Client: The target is a carrier domain-containing protein from Pseudomonadota, and the binder is a nanobody. Both chains are numbered sequentially.

Target sequence: MNEREIRLILVDGLEAGAVHQVNDVSIRESFLAGTRDLTFAELEMDSLAKMELCIAIEVGTGVSLAPEELGRFAAIGEIVTMLRERLHA

Starting nanobody, the first parent sequence: EVQLVESGGGVVQPGGSLRLSCAASGSFFSAIALAWYRQAPGKQRELVALIMRNDSTGSADSVKGRFTISRVNAKDTVYLQMNSLRPEDTALYYCYMLDRPRGRLDQYWGQGTLVTVSS

This is the structural model for those sequences.
Amino acid sequence: MNEREIRLILVDGLEAGAVHQVNDVSIRESFLAGTRDLTFAELEMDSLAKMELCIAIEVGTGVSLAPEELGRFAAIGEIVTMLRERLHA
Amino acid sequence: EVQLVESGGGVVQPGGSLRLSCAASGSFFSAIALAWYRQAPGKQRELVALIMRNDSTGSADSVKGRFTISRVNAKDTVYLQMNSLRPEDTALYYCYMLDRPRGRLDQYWGQGTLVTVSS
Repeated sequence: MNEREIRLILVDGLEAGAVHQVNDVSIRESFLAGTRDLTFAELEMDSLAKMELCIAIEVGTGVSLAPEELGRFAAIGEIVTMLRERLHA
Repeated sequence: EVQLVESGGGVVQPGGSLRLSCAASGSFFSAIALAWYRQAPGKQRELVALIMRNDSTGSADSVKGRFTISRVNAKDTVYLQMNSLRPEDTALYYCYMLDRPRGRLDQYWGQGTLVTVSS
């Protein structure tokens, strides 16, 4: 699974959780291209949005991540890095 | 194969309460997530409430404070307690289970139970 596929899974998960920033075409495309990150501070996700993201990650990649574990990341790009490492193992 | 069977739907007046049940033909214990979705006529199916394996829960903003998801593993049953019902809660309510019994993800849907909120 390549980086762009991982980024698409994450964007789709954020959209499913009603995280409105990913509805902006410029933000979505720059994140997918890897030229922009999305910080948890700017996303202000509620508990359902975090659960939706974790569900999308497990469905798309098979990697299990509890919503509580999201707190160790500052930005969505750190999840991309973690997923690439686990999927290469 | 797991089958999900919803029950508890019906007709209720605004402000009323209902409790939906979803029974599984197999064990919920390994389930990654259990959820309730709903679909009103002519609308997209939407997530209402979600419970994770560790019992953390979430709900859509439109039902927050009014609906509560819970489960009883010994009964292989997930519940949706719906309070302060409004006409806009009228929908077909679906139970959903996400599981990985042998390393492959399996998604299961029930057939739905109808909730009608009207005077």

Consultant: All the structures and binding effects discussed here are computed predictions; none has been measured.

Client: The first variant pairs M52→L with G58→D, both in CDR2. What do the old residues do?

Consultant: M52 sits against target residues M51, I55 and P67, a greasy patch, while G58 lies lightly against S47, L48 and M51. The variant is less likely to bind, by the model, so the parent sequence stays. The new contacts can't be read, because the complex is not placed with confidence. Leucine is still hydrophobic and aspartate adds a charge, but nothing here separates the two changes.

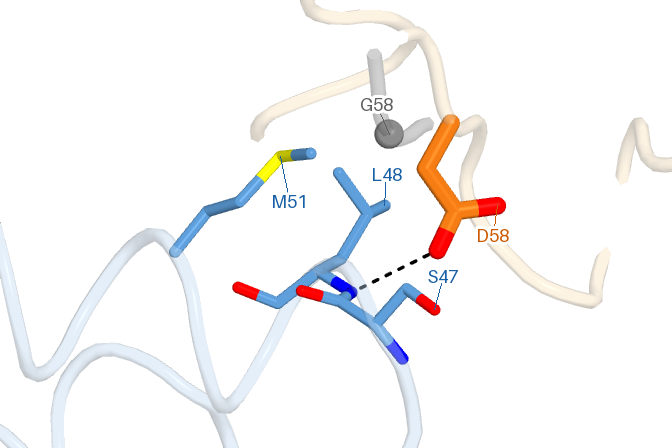
Close-up of the binder's G58→D, with the old side chain in gray, the new one in orange and target residues S47, L48 and M51 in blue. Each close-up shows one of several predicted models, with close polar atoms joined by dashes; only those that persist from model to model count as bonds in the text.

Client: Next is F29→S in CDR1, a large aromatic traded for a small polar residue.

Consultant: F29 has no lasting contact with the target. The predicted effect is nil, or close to it, and the parent sequence is kept. S29 doesn't reach the target either, which probably explains the indifference.

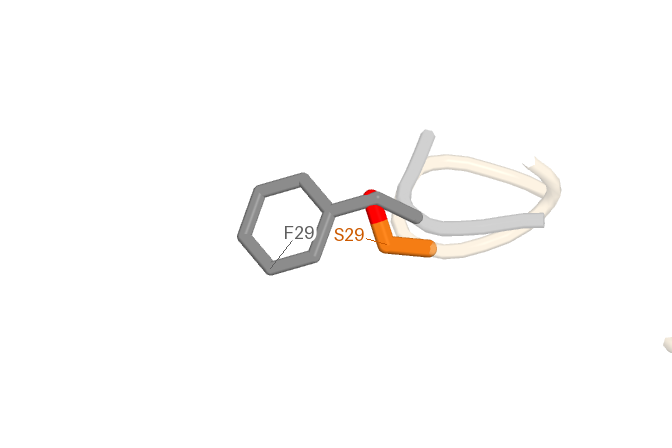
Close-up of the binder's F29→S, with the old binder laid onto the new pose; no target residue is close enough to be drawn.

Client: What about L50→M together with G58→V?

Consultant: L50, in CDR2, is buried against target residues L48, M51 and I55, and its neighbor G58 makes only light contact with S47, L48 and M51. The model gives a predicted loss, and the parent sequence carries on unchanged. The pose is too uncertain to show what M50 and V58 touch. Both new side chains are hydrophobic, so lost greasiness is an unlikely cause; the fault could lie with either change.

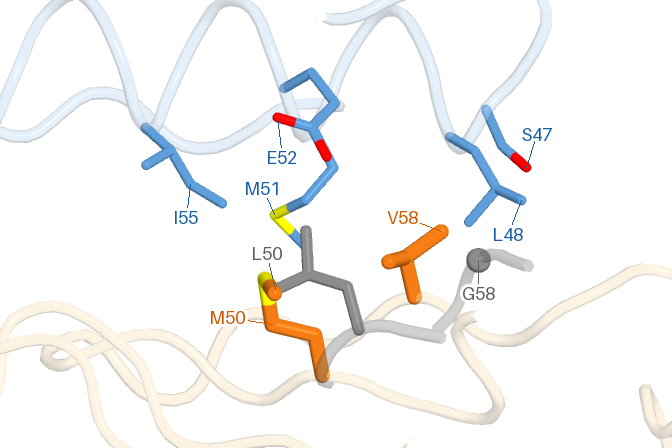
Close-up of the binder's L50→M and G58→V beside target residues S47, L48, M51, E52 and I55.

Client: And G58→F alone, which puts an aromatic ring where there was no side chain?

Consultant: The glycine only brushes S47, L48 and M51. With phenylalanine the binder is less likely to bind, by the model, and the parent sequence holds. No reliable pose comes with it, but as this is the only change, the loss belongs to F58. Its bulk is the likely problem.

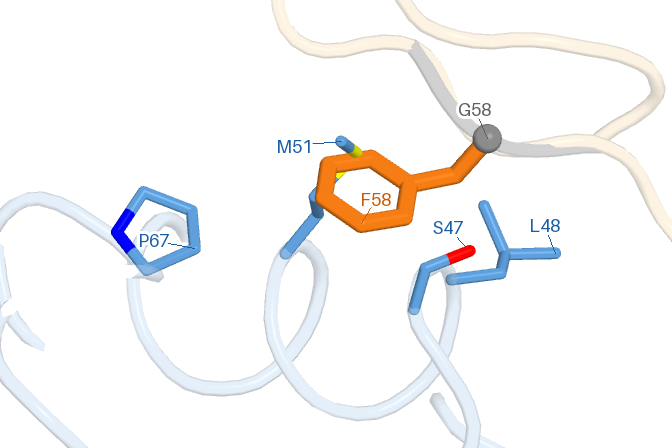
Close-up of the binder's G58→F, laid onto the parent's pose, with target residues S47, L48, M51 and P67.

Client: Now S56→V and T57→V, two small polar CDR2 residues made hydrophobic.

Consultant: S56 lies lightly against target residues M51 and E68, and T57 against S47 and M51. This is a predicted loss, so neither valine is carried forward. The new contacts are unresolved. One plausible reason is that valine's side chain can't hydrogen-bond, which matters beside a charged residue such as E68. The two changes aren't separated.

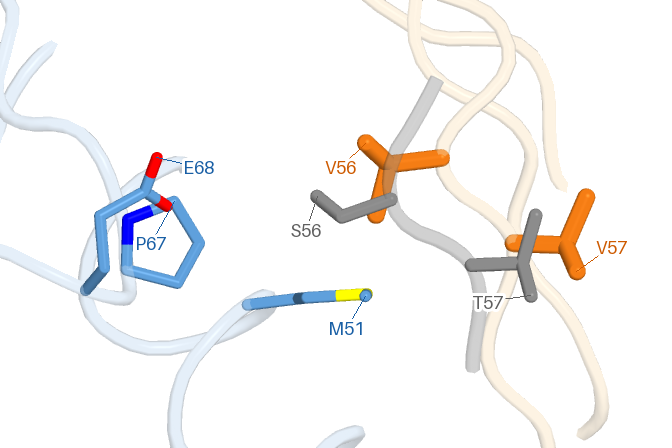
Close-up of the binder's S56→V and T57→V near target residues M51, P67 and E68.

Client: Then T57→Y with G58→V?

Consultant: Both old residues touch the target only lightly, T57 at S47 and M51, G58 at those two and L48. The pair is less likely to bind, by the model, and the parent sequence remains as it was. Without a dependable pose, the inference rests on size: two larger side chains arrive where small ones sat.

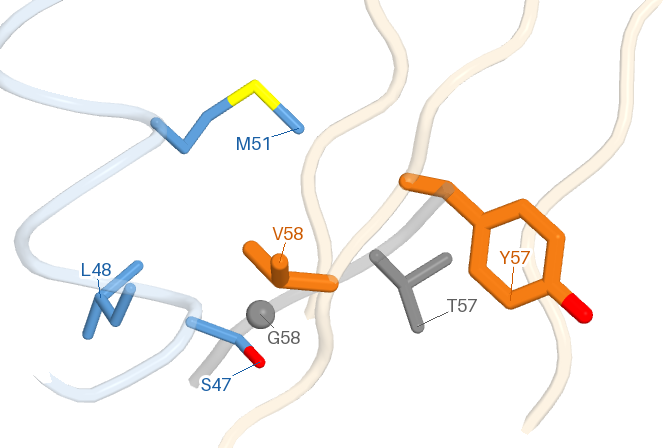
Close-up of the binder's T57→Y and G58→V with target residues S47, L48 and M51.

Client: S59→E, at the end of CDR2, adds a negative charge.

Consultant: S59 grazes L48 of the target. The prediction hardly moves, and the parent sequence is retained. E59 makes similarly light contact, with S47 and L48, so the charge seems to find no strong partner, good or bad.

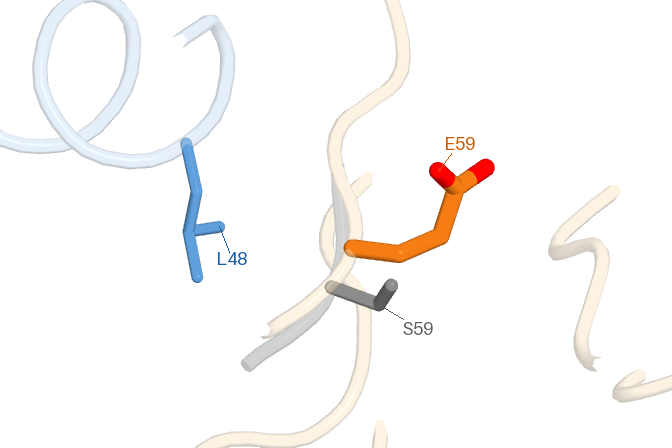
Close-up of the binder's S59→E beside target residue L48.

Client: In CDR3, what do R100→I and L105→F do together?

Consultant: R100 forms a salt bridge with the target's E58, and L105 packs against V59. The variant comes out level with the parent sequence, by the model, and isn't adopted. I100 has no steady contact, so the salt bridge is gone, while F105 still covers V59. Elsewhere, the binder's S56 gains a hydrogen bond to E68, which may help offset the lost charge pairing.

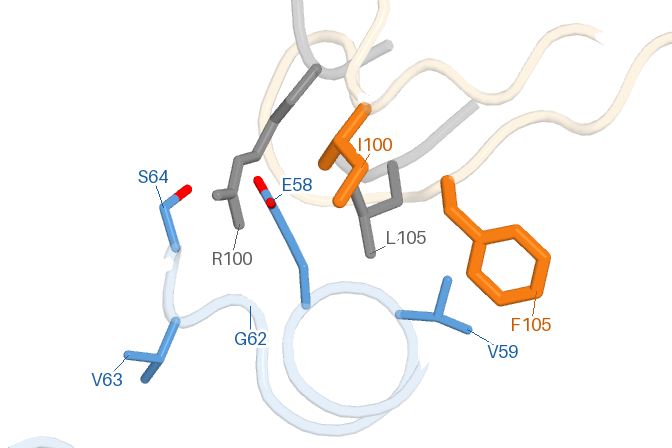
Close-up of the binder's R100→I and L105→F with target residues E58, V59, G62, V63 and S64.

Client: I32→T in CDR1, combined with G58→V?

Consultant: I32 rests on E58 of the target, and G58 skims S47, L48 and M51. The model predicts a loss, leaving the parent sequence in place. What the new residues touch isn't clear. Threonine is smaller and more polar than isoleucine, which may weaken the CDR1 contact, but V58 could be equally to blame.

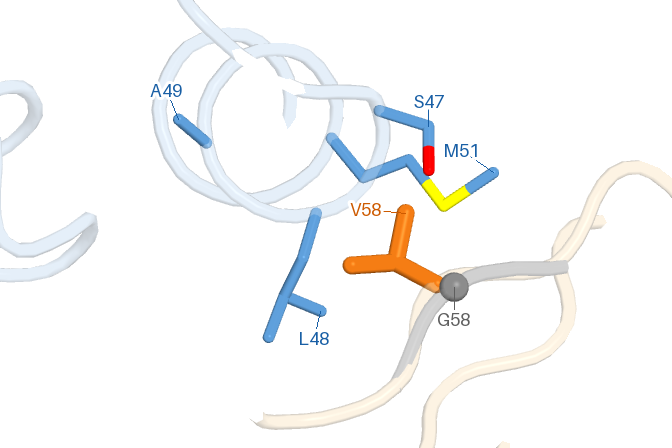
Close-up of the binder's G58→V, laid onto the parent's pose, with target residues S47, L48, A49 and M51.

Client: I32→H with R100→L changes two residues that meet the same glutamate.

Consultant: Yes, I32 packs against E58 and R100 pairs with its charge. Altering both makes the nanobody less likely to bind, by the model, so both old residues stay. The new pose is unreliable. Leucine can't replace arginine's positive charge, though that alone needn't account for the loss, since R100→I with L105→F comes out level.

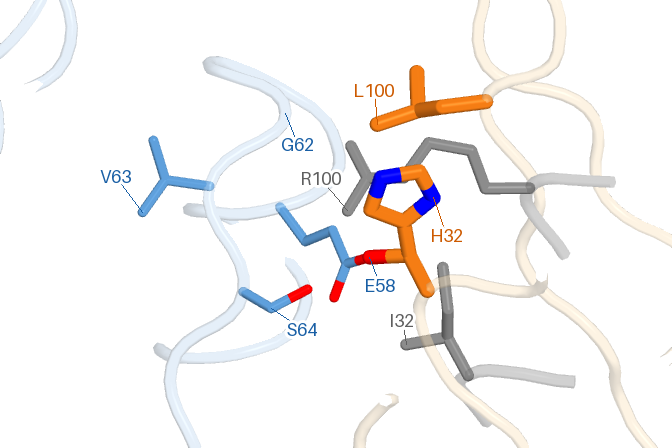
Close-up of the binder's I32→H and R100→L near target residues E58, G62, V63 and S64.

Client: Next, L50→F in CDR2 and L98→I in CDR3, hydrophobic for hydrophobic at both sites.

Consultant: L50 fills the space by L48, M51 and I55, and L98 covers V59. The result is a predicted loss, and the parent sequence goes on with both leucines. No trustworthy contacts are available for F50 or I98. Phenylalanine is bulkier than leucine and may fit poorly, but the effect of I98 isn't isolated.

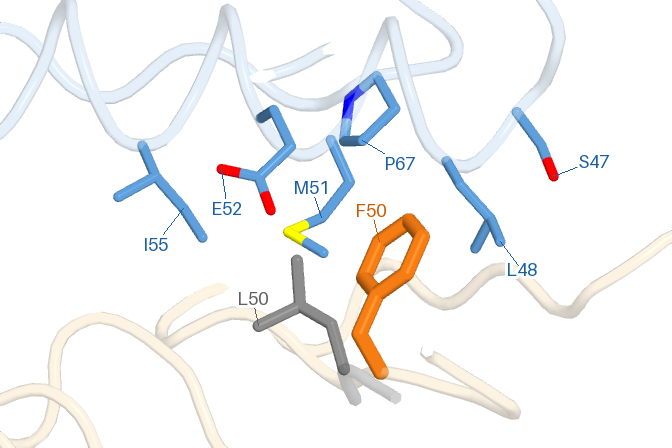
Close-up of the binder's L50→F with target residues S47, L48, M51, E52, I55 and P67.

Client: G58→L and S59→K, one greasy change and one basic?

Consultant: G58 lightly meets S47, L48 and M51, and S59 meets L48. Together the changes make binding less likely, by the model, and the parent sequence is not replaced. The contacts are again unreadable. Leucine's bulk at position 58 is a reasonable suspect, with K59 not excluded.

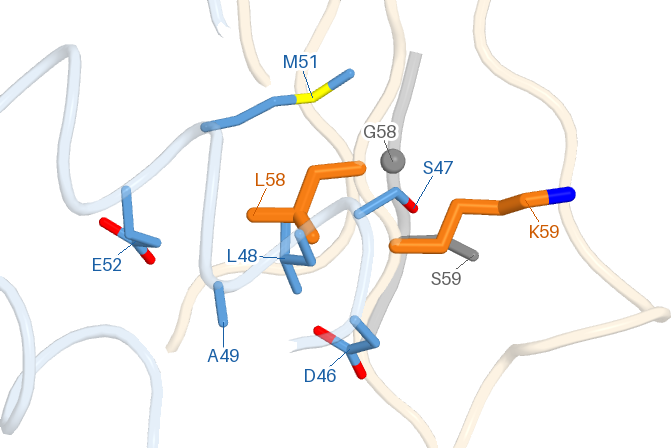
Close-up of the binder's G58→L and S59→K, laid onto the parent's pose, with target residues D46, S47, L48, A49, M51 and E52.

Client: N54→S and T57→A shorten two CDR2 side chains. What is at stake?

Consultant: N54 hydrogen-bonds to E68 of the target, and T57 lightly touches S47 and M51. The variant is more likely to bind, by the model, and becomes the new parent sequence. S54 keeps only light contact with A66, P67 and E68, and A57 with M51. Meanwhile S56 packs against P67 and takes up a hydrogen bond to E68, though L47 loses its contact with E52. Smaller neighbors may let S56 settle there; the two changes share the credit.

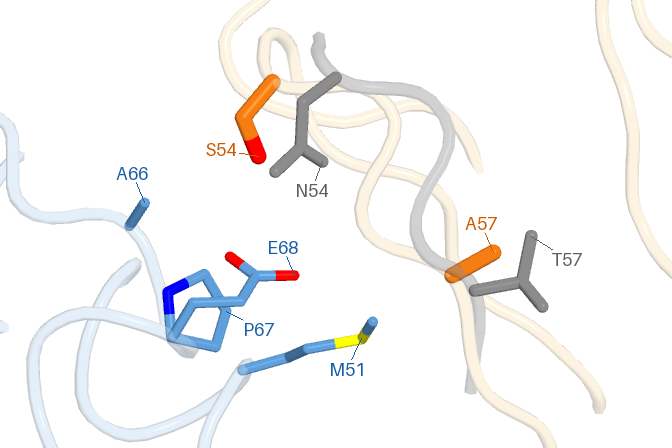
Close-up of the binder's N54→S and T57→A with target residues M51, A66, P67 and E68.

Client: With S54 and A57 in the parent sequence, what does G58→D do by itself?

Consultant: G58 still has only light contact with S47, L48 and M51. Aspartate brings a predicted gain, and D58 joins the parent sequence. It hydrogen-bonds to S47 and packs against L48 and M51, so a polar side chain probably suits this spot. The earlier loss with M52→L may come from L52 or from the different background.

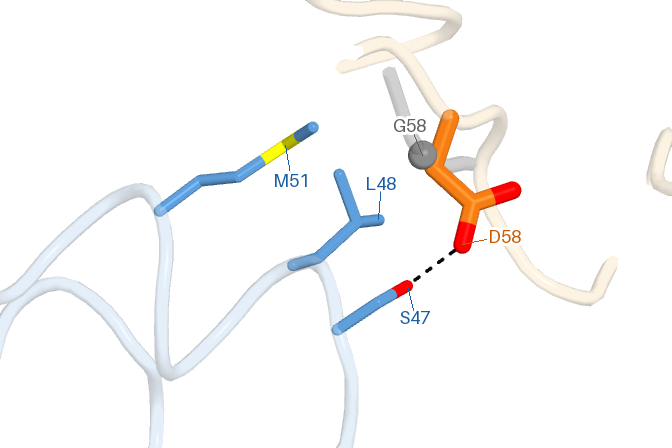
Close-up of the binder's G58→D with target residues S47, L48 and M51.

Client: A33→P in CDR1, with L105→I in CDR3?

Consultant: A33 packs against I55 of the target, and L105 against V59. The predicted loss is large, and the parent sequence keeps both old residues. The pose can't be trusted. Proline is rigid and could disturb CDR1, but this variant alone doesn't assign the blame.

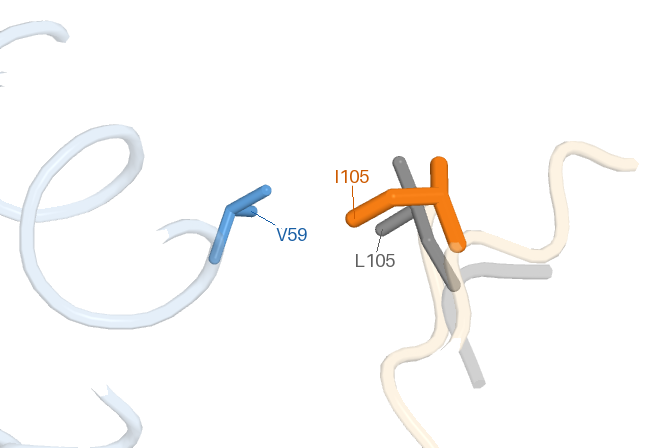
Close-up of the binder's L105→I, laid onto the parent's pose, with target residue V59.

Client: And L105→I with P101→V, both in CDR3?

Consultant: P101 has no steady target contact; L105 covers V59. This pair is more likely to bind, by the model, and both changes enter the parent sequence. V101 still touches nothing steadily, and I105 keeps the V59 contact. R100 now also packs against G62. Replacing rigid proline may help the loop adapt, but the pair isn't separated.

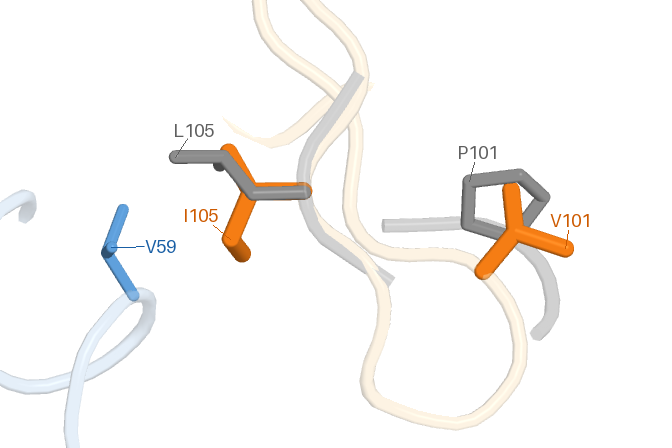
Close-up of the binder's P101→V and L105→I with target residue V59.

Client: Last, R104→I, which removes a positive charge from CDR3.

Consultant: R104 has no steady contact with the target. The prediction is essentially unchanged, so R104 stays. I104 makes no steady contact either. I32 gains packing on V59, without a visible benefit in the prediction.

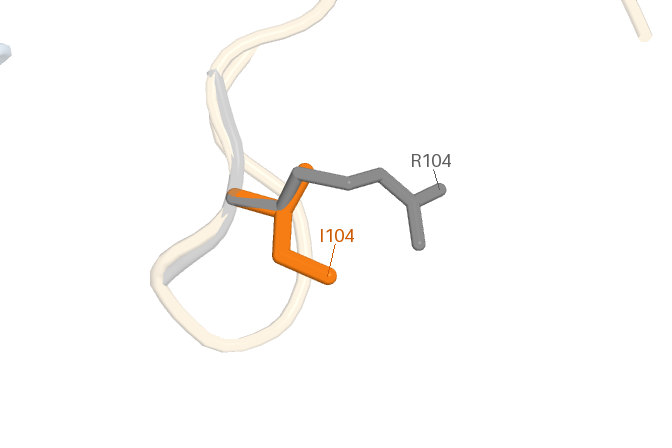
Close-up of the binder's R104→I; no target residue is close enough to be drawn.

Client: So which sequence is best overall?

Consultant: The one carrying N54→S, T57→A, G58→D, P101→V and L105→I. Its predicted gain over the start is large, though confidence in the modelled interface is only moderate.

Final nanobody: EVQLVESGGGVVQPGGSLRLSCAASGSFFSAIALAWYRQAPGKQRELVALIMRSDSADSADSVKGRFTISRVNAKDTVYLQMNSLRPEDTALYYCYMLDRVRGRIDQYWGQGTLVTVSS

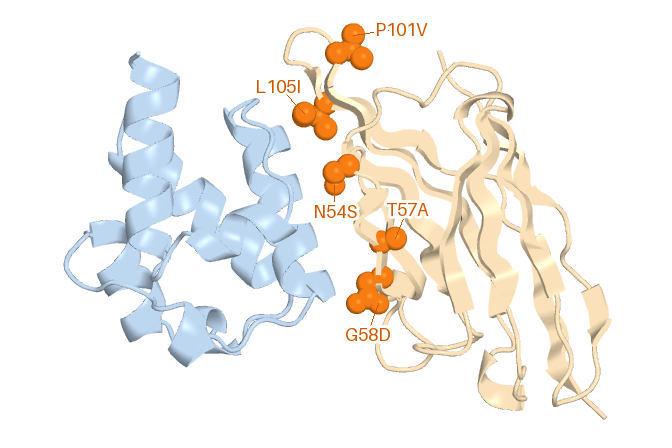
The whole final complex, with the target in pale blue, the binder in pale orange and the side chains that differ from the start as orange spheres.

Client: What does this target want from a binder?

Consultant: The predictions favor a hydrophobic core with polar contacts around it. L50 and M52 cover L48, M51, I55 and P67, while I32 and A33 meet I55, and L98 and residue 105 cover V59. Every variant altering 32, 33, 50, 52 or 98 is a predicted loss, but always with a second change, so keeping those residues is prudent rather than proven. Position 105 is more forgiving: isoleucine sits in a gain, and phenylalanine in a level result.

At position 58, aspartate is favored once S54 and A57 are present. Phenylalanine alone is a loss, as are the pairs containing valine or leucine, so bulky hydrophobic residues are best avoided. Position 57 seems to prefer a small residue, and S56 is worth keeping for its contacts with P67 and E68.

The target's acidic residues favor positive charge or hydrogen-bonding groups. In the final model R53 forms a salt bridge with E58, and R100 hydrogen-bonds to the backbone of E58 and V59. R100 is helpful but perhaps not essential, given the level result without it. The binder's D61 lies near the target's D46, an unfavorable pairing of like charges that no variant addresses. Positions 29, 59 and 104 offer little: single changes there leave the prediction about where it was.